A tyrosine on one of the target's strands marked the middle of this site, with a helix bearing serines and aliphatic residues on one side and a cluster of arginines on the other. The target was subunit IIC of a PTS cellobiose transporter from Lactobacillales, possibly just one domain of it, and the design was a 72-residue minibinder. All structures and outcomes here were computed, and none was measured in an experiment.

Target sequence: MNKKCILIVCESGISASLFVSKFIQLHKDQGEDNYIDYASISRVERRLQENQYDVLLLAPQVKKYGEAIGKSIKEAAQTSKIVYIKPEDYNTMNISKINLQVSEVLKDN

Starting binder: SSEEELEELDEMLDELQRAKIKALQEGEEEMYRRLKEVFRRLQRAMRNYGEVDPASIEEMMREVREILREAQ

A model of the two together, with the target as the first chain:
Amino acid sequence: MNKKCILIVCESGISASLFVSKFIQLHKDQGEDNYIDYASISRVERRLQENQYDVLLLAPQVKKYGEAIGKSIKEAAQTSKIVYIKPEDYNTMNISKINLQVSEVLKDN
Amino acid sequence: SSEEELEELDEMLDELQRAKIKALQEGEEEMYRRLKEVFRRLQRAMRNYGEVDPASIEEMMREVREILREAQ
């Protein structure tokens, strides 16, 4: 089974640190062996030049950039899916629900 | 300039977050703790940029560069 690559996208690293740590820990606790990477919104294009990603997981603050990110994915010749984190799940740190969203998208790939 | 320096600090913050994630995923507990501490210190320095002594900023940037090289 090939590992999947997930890029977490946030507005800045300052506000995202807790979410990212909890997401990675849940992945490990559930025995999932996916690669998890990170970019602030201003660095997404560089990450797409560096790696291939199956899912871009967008924090609520960067939802407004979804269309631009979609264009960047196409320009990088990738077929990555975008998953938008719901504000209520992010604000309550409902990591299990967010991970289910990602898992469903990965199954459809 | 101050603008160039702040952009460099922002880049360092992003790279520290990437390194923290790598360390956590790889089970490198000590490296993760060290990166987390440096990350928090850089966050504080950026929030208080105009108030922090310039020599302290230079020392912090050197520390960040060193730990990022070690974390590769």

At the start, the binder's first helix lay across that tyrosine, Tyr38, and its acidic residues paired with target Arg43, Arg46 and Arg47. The second helix added contacts with target Ile14, Ser17 and Ser21. Each trial made one or more swaps in the baseline, the best binder up to that point.

Trial 1, E11D, shortened a first-helix glutamate that rested on target Arg43 and formed salt bridges with it and Arg46. Predicted affinity was essentially unchanged, and the baseline stayed. Asp11 still met Arg43 but not Arg46, and binder Glu7 lost its bridge to Arg43, which suggested that those pairings were dispensable.

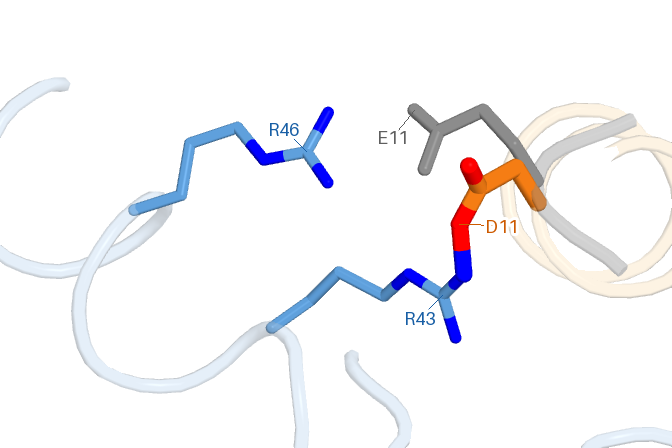
E11D near target Arg43 and Arg46, with the old side chain in gray, the new one in orange and target residues in blue. These views use one predicted model apiece and draw its polar contacts as dashes; the text goes by what most predictions agree on, which may be fewer bonds.

Trial 2 was D10S+I21R+R47Y. In the binder's first helix, Asp10 paired with target Arg43, and Ile21 sat against target Val20, Ile24 and Tyr38; in the second, binder Arg47 grazed target Ile14. The modelled interaction got much weaker, and no reliable pose emerged. Putting a charge into the nonpolar patch at position 21 was a plausible cause, though the swaps were not separated.

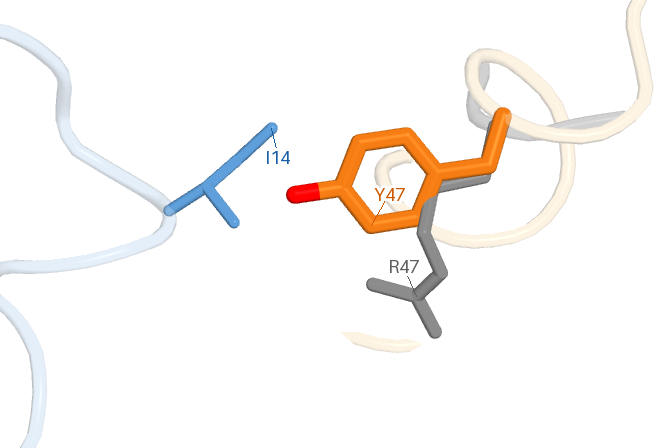
R47Y near target Ile14, overlaid on the earlier design's pose.

Trial 3 made Q25E+G27Y. Binder Gln25 lay against target Ile24 and Ile36 and hydrogen-bonded to the Ile36 backbone, while Gly27, in the binder's loop, had no lasting target contact. The pair was predicted to weaken binding and left the placement uncertain. Glutamate lacks glutamine's hydrogen-bond donor, and tyrosine may have strained a turn suited to glycine; either could have contributed.

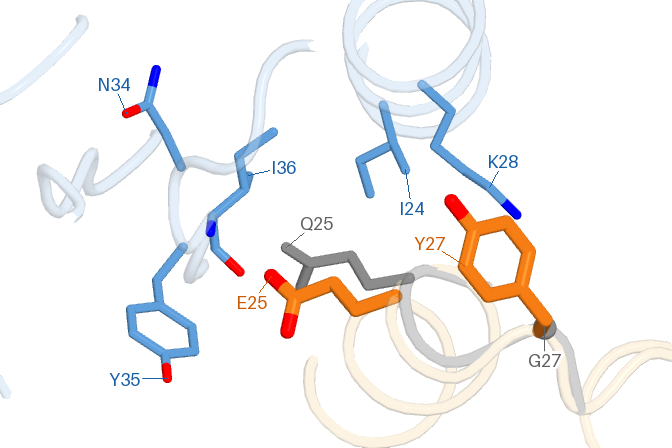
Q25E+G27Y with target Ile24, Lys28, Asn34, Tyr35 and Ile36, overlaid on the earlier pose.

Trial 4, D14Y, replaced a first-helix aspartate that touched target Tyr38 and Arg43, hydrogen-bonded to Ser40 and paired with Arg47. Predicted affinity rose, and the variant became the baseline. Tyr14 packed against target Tyr38, Ala39 and Arg43 and hydrogen-bonded to the Tyr38 backbone. The ring's broader contact apparently outweighed the loss of the aspartate's polar bonds and of several arginine contacts made by nearby binder glutamates.

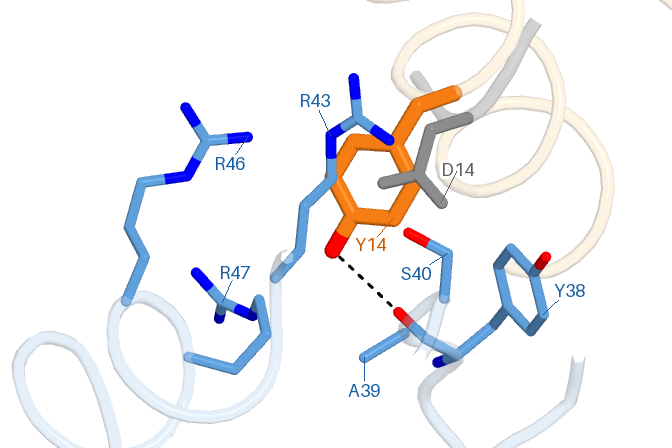
D14Y among target Tyr38, Ala39, Ser40, Arg43, Arg46 and Arg47.

Trial 5, Y14K+L24F, changed that tyrosine along with binder Leu24, which lay on target Ser21 and Ile24 and had a backbone hydrogen bond with Lys28. The result was a large predicted loss, without a dependable pose. Lysine may have been repelled by the target's arginines, and phenylalanine may have fitted poorly against its helix.

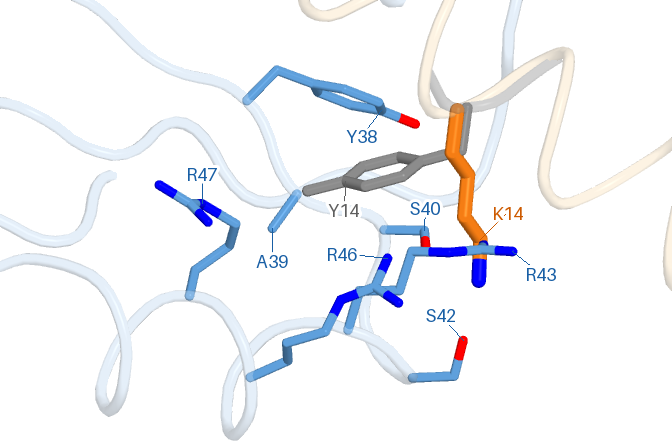
Y14K near target Tyr38, Ser40, Arg43 and Arg47, overlaid on the earlier pose.

Trial 6, Y14S, put a small polar residue in place of the ring lying on target Tyr38, Ala39 and Arg43. This was predicted to impair binding. Ser14 hydrogen-bonded to target Ser40, and the surrounding salt bridges were reshuffled, but the ring's packing was gone. A hydroxyl alone seemed unable to replace it.

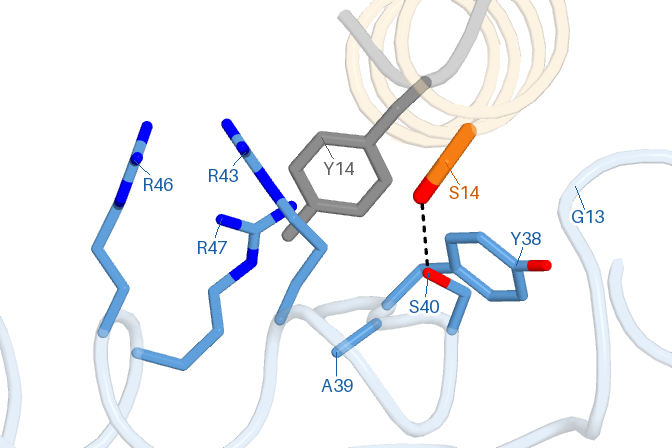
Y14S with target Tyr38, Ala39, Ser40 and Arg43.

Trial 7 was D10E+Q17S+F39Y. Binder Asp10 bridged to target Arg43, Gln17 rested on target Ser17 and Tyr38, and Phe39 of the second helix brushed target Gly13 and Ser17. Predicted affinity fell sharply, and the binder could not be placed with confidence. Serine at position 17 may have left a gap beside Tyr38, although the other swaps could have shared the blame.

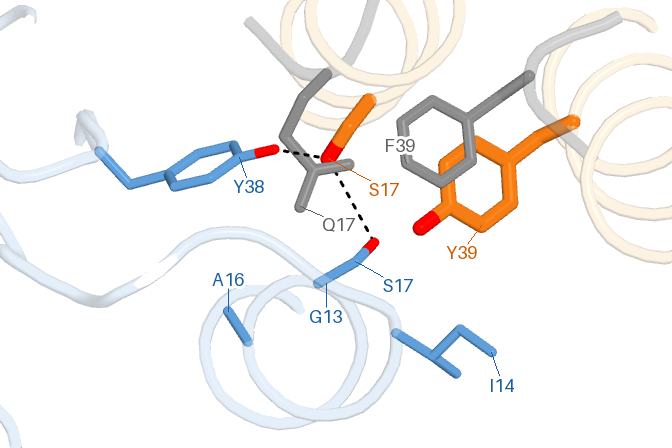
Q17S+F39Y with target Gly13, Ile14, Ala16, Ser17 and Tyr38.

Trial 8 made the single swap L24Y, at the binder leucine that contacted target Ser21, Ile24 and Lys28. It was predicted to weaken binding severely, and no trustworthy pose was found. A large, rigid ring probably sat badly against this stretch of target helix.

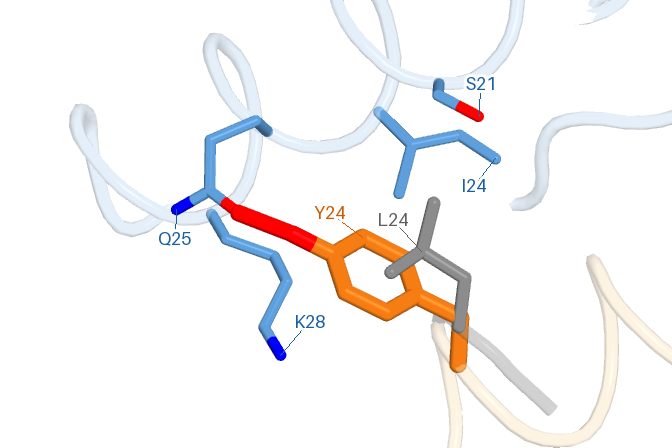
L24Y beside target Ser21, Ile24, Gln25 and Lys28.

Trial 9, L24Q+Q43Y, changed the same leucine and binder Gln43, a second-helix residue that by then only skimmed target Ile14. The modelled interaction got stronger, and both swaps entered the baseline. Gln24 kept the leucine's contacts and added hydrogen bonds to the side chain and backbone of target Ser21. Tyr43 settled on target Gly13 and Ile14, and binder Phe39 also reached Ile14. Either swap could have supplied the benefit, which came despite the loss of binder Tyr14's hydrogen bond and the bridge from binder Glu15 to target Arg46.

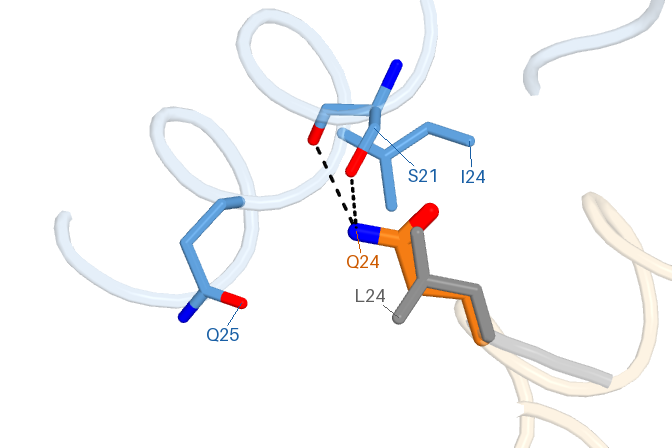
L24Q beside target Ser21, Ile24 and Gln25.

Trial 10 made Y14F+I21A. Binder Tyr14 lay on target Tyr38 and Arg43, and Ile21 covered target Val20, Ile24 and Tyr38. A large predicted loss followed. Phe14 contacted target Ser12, Gly13, Tyr38 and Ser40 but no longer Arg43, while Ala21 hardly reached Val20 and Ile24. Binder Asp10 and Glu11 also lost salt bridges. The shifted ring and the underfilled nonpolar patch were both plausible causes.

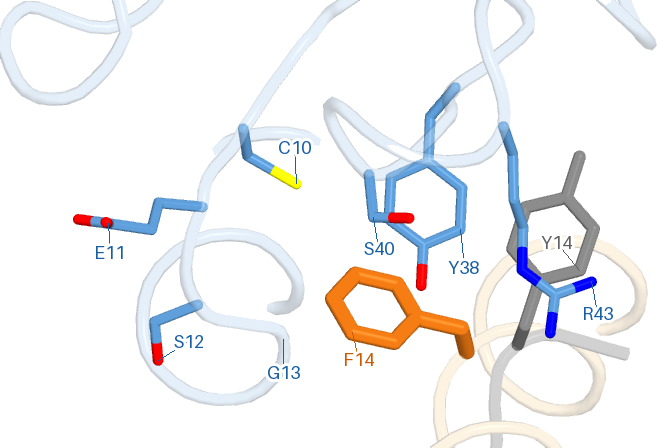
Y14F with target Ser12, Gly13, Tyr38, Ser40 and Arg43.

Trial 11, Q24F, replaced the binder glutamine that hydrogen-bonded to target Ser21 and leaned on Ile24. Predicted affinity fell. Phe24 kept the packing and the backbone bond with target Lys28 but could not hydrogen-bond to Ser21. Binder Ile21, Tyr32 and Phe39 also lost contacts with that helix, so the ring may have nudged the surfaces apart, in keeping with the tyrosine result at this position.

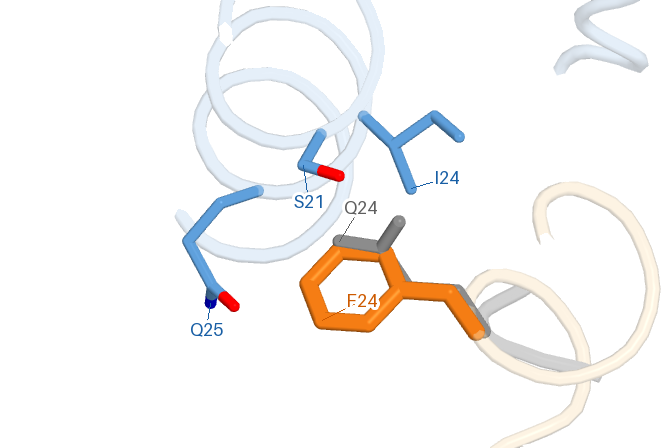
Q24F beside target Ser21, Ile24 and Gln25.

Trial 12 was Q17M+I21F+K22R. Binder Gln17 hydrogen-bonded to target Ser17 and touched Tyr38, Ile21 sat on target Val20, Ile24 and Tyr38, and Lys22 had no persistent partner. The set was predicted to strengthen binding and became the baseline. Met17 gave up the hydrogen bond but spread over target Ser12, Ala16, Ser17 and Tyr38. Phe21 added Ser17 to the isoleucine's contacts, Arg22 stayed clear of the target, and binder Tyr14 regained its bond to the Tyr38 backbone. Fuller nonpolar packing between the target's helix and strand was the likely reason, though no swap was tested alone.

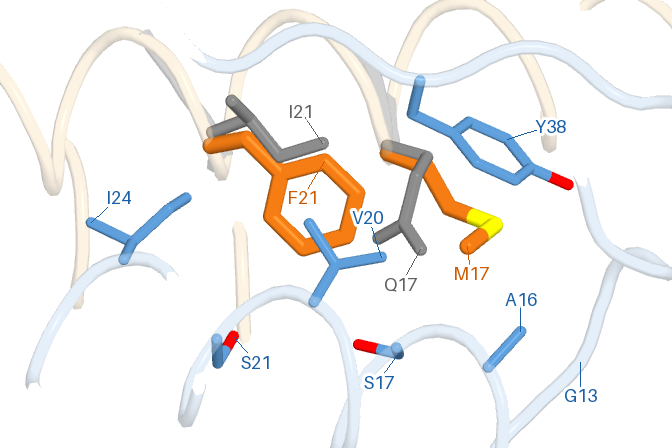
Q17M+I21F with target Ala16, Ser17, Val20, Ile24 and Tyr38.

Trial 13 made E15Y+M17I+R18Q. Binder Glu15 paired with target Arg46, Met17 spanned target Ser12, Ala16, Ser17 and Tyr38, and Arg18 bridged to target Asp37 while lying against the like-charged Arg47. The modelled interaction became far weaker. Tyr15 found no steady partner, Ile17 touched only Tyr38, and Gln18 hydrogen-bonded to the Tyr38 backbone, a bond that binder Tyr14 lost. The missing salt bridges and isoleucine's shorter reach could each have mattered.

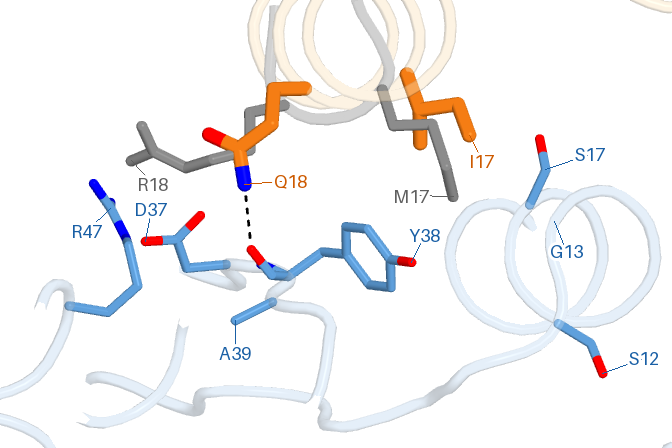
M17I+R18Q with target Ser12, Ser17, Asp37, Tyr38 and Arg47.

Trial 14, E11Q+Y32F, altered the binder glutamate paired with target Arg43 and Arg46, and a second-helix tyrosine in slight contact with target Ser21. Predicted binding held about level, so the baseline was kept. Gln11 hydrogen-bonded to Arg43, and Phe32 still only grazed Ser21. As with aspartate earlier, position 11 seemed to tolerate losing its bridge to Arg46.

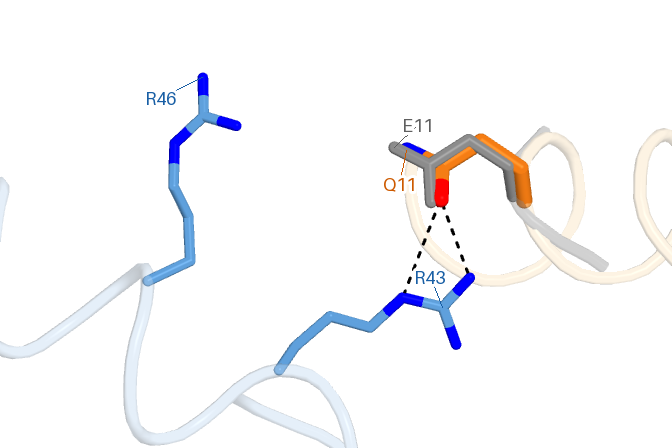
E11Q near target Arg43 and Arg46.

Trial 15 was E15N+F21K+E29I. Binder Glu15 bridged to target Arg46, Phe21 covered target Ser17, Val20, Ile24 and Tyr38, and Glu29 of the second helix brushed target Lys28. Predicted affinity dropped steeply, with no convincing pose. Like arginine before it, lysine at position 21 would have brought a charge onto a nonpolar surface, a likely but unisolated cause.

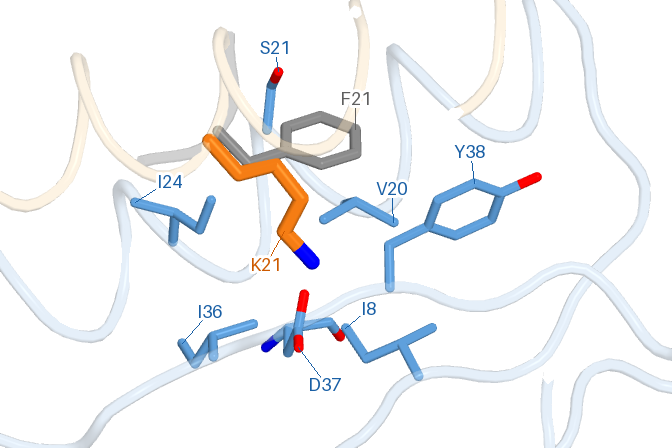
F21K near target Val20, Ile24, Ile36 and Tyr38, overlaid on the earlier pose.

Trial 16, F21Q+Q24W, changed the same phenylalanine and the binder glutamine bonded to target Ser21. The pair was predicted to impair binding heavily, and the pose was again unresolved. It put a polar group on the nonpolar patch and a bulky ring where other aromatics had fared poorly, and both may have hurt.

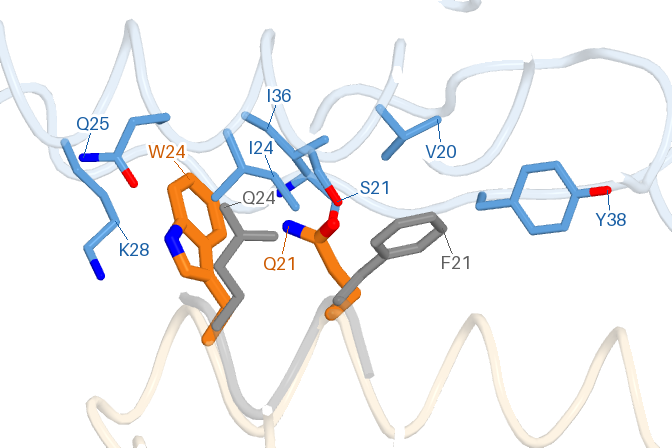
F21Q+Q24W with target Val20, Ser21, Ile24, Lys28 and Tyr38, overlaid on the earlier pose.

The best design overall came from trial 12 and carried D14Y+Q17M+I21F+K22R+L24Q+Q43Y. It was predicted to bind far more strongly than the starting binder, with a confidently modelled interface.

Final binder: SSEEELEELDEMLYELMRAKFRAQQEGEEEMYRRLKEVFRRLYRAMRNYGEVDPASIEEMMREVREILREAQ

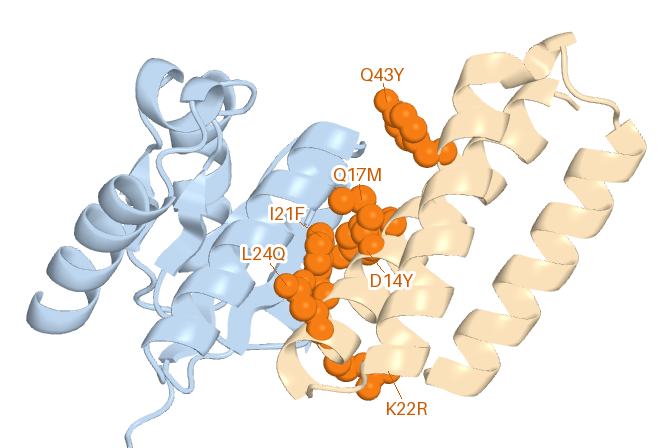
The final complex, with the target in pale blue, the binder in pale orange and side chains that differ from the start as orange spheres.

The predictions favored a binder whose first helix packed closely around target Tyr38, using positions 14, 17 and 21. Tyrosine at 14 had the clearest support, beating both aspartate and serine in single swaps. Long, flexible methionine at 17 and phenylalanine at 21 filled the space toward the target's helix, although they were only tested together. At binder position 24 the predictions favored glutamine, which could hydrogen-bond to target Ser21, and on the second helix Phe39 and Tyr43 covered target Ile14.

Around that core, the favored design kept binder Gln25 against the target Ile36 backbone, Arg18 opposite target Asp37, and acidic residues facing target Arg43 and Arg46, with some freedom at position 11. The predictions argued against aromatic rings at 24 and serine at 14. On the weaker evidence of combined swaps, they also disfavored lysine at 14, shorter side chains at 17, and small, polar or charged ones at 21.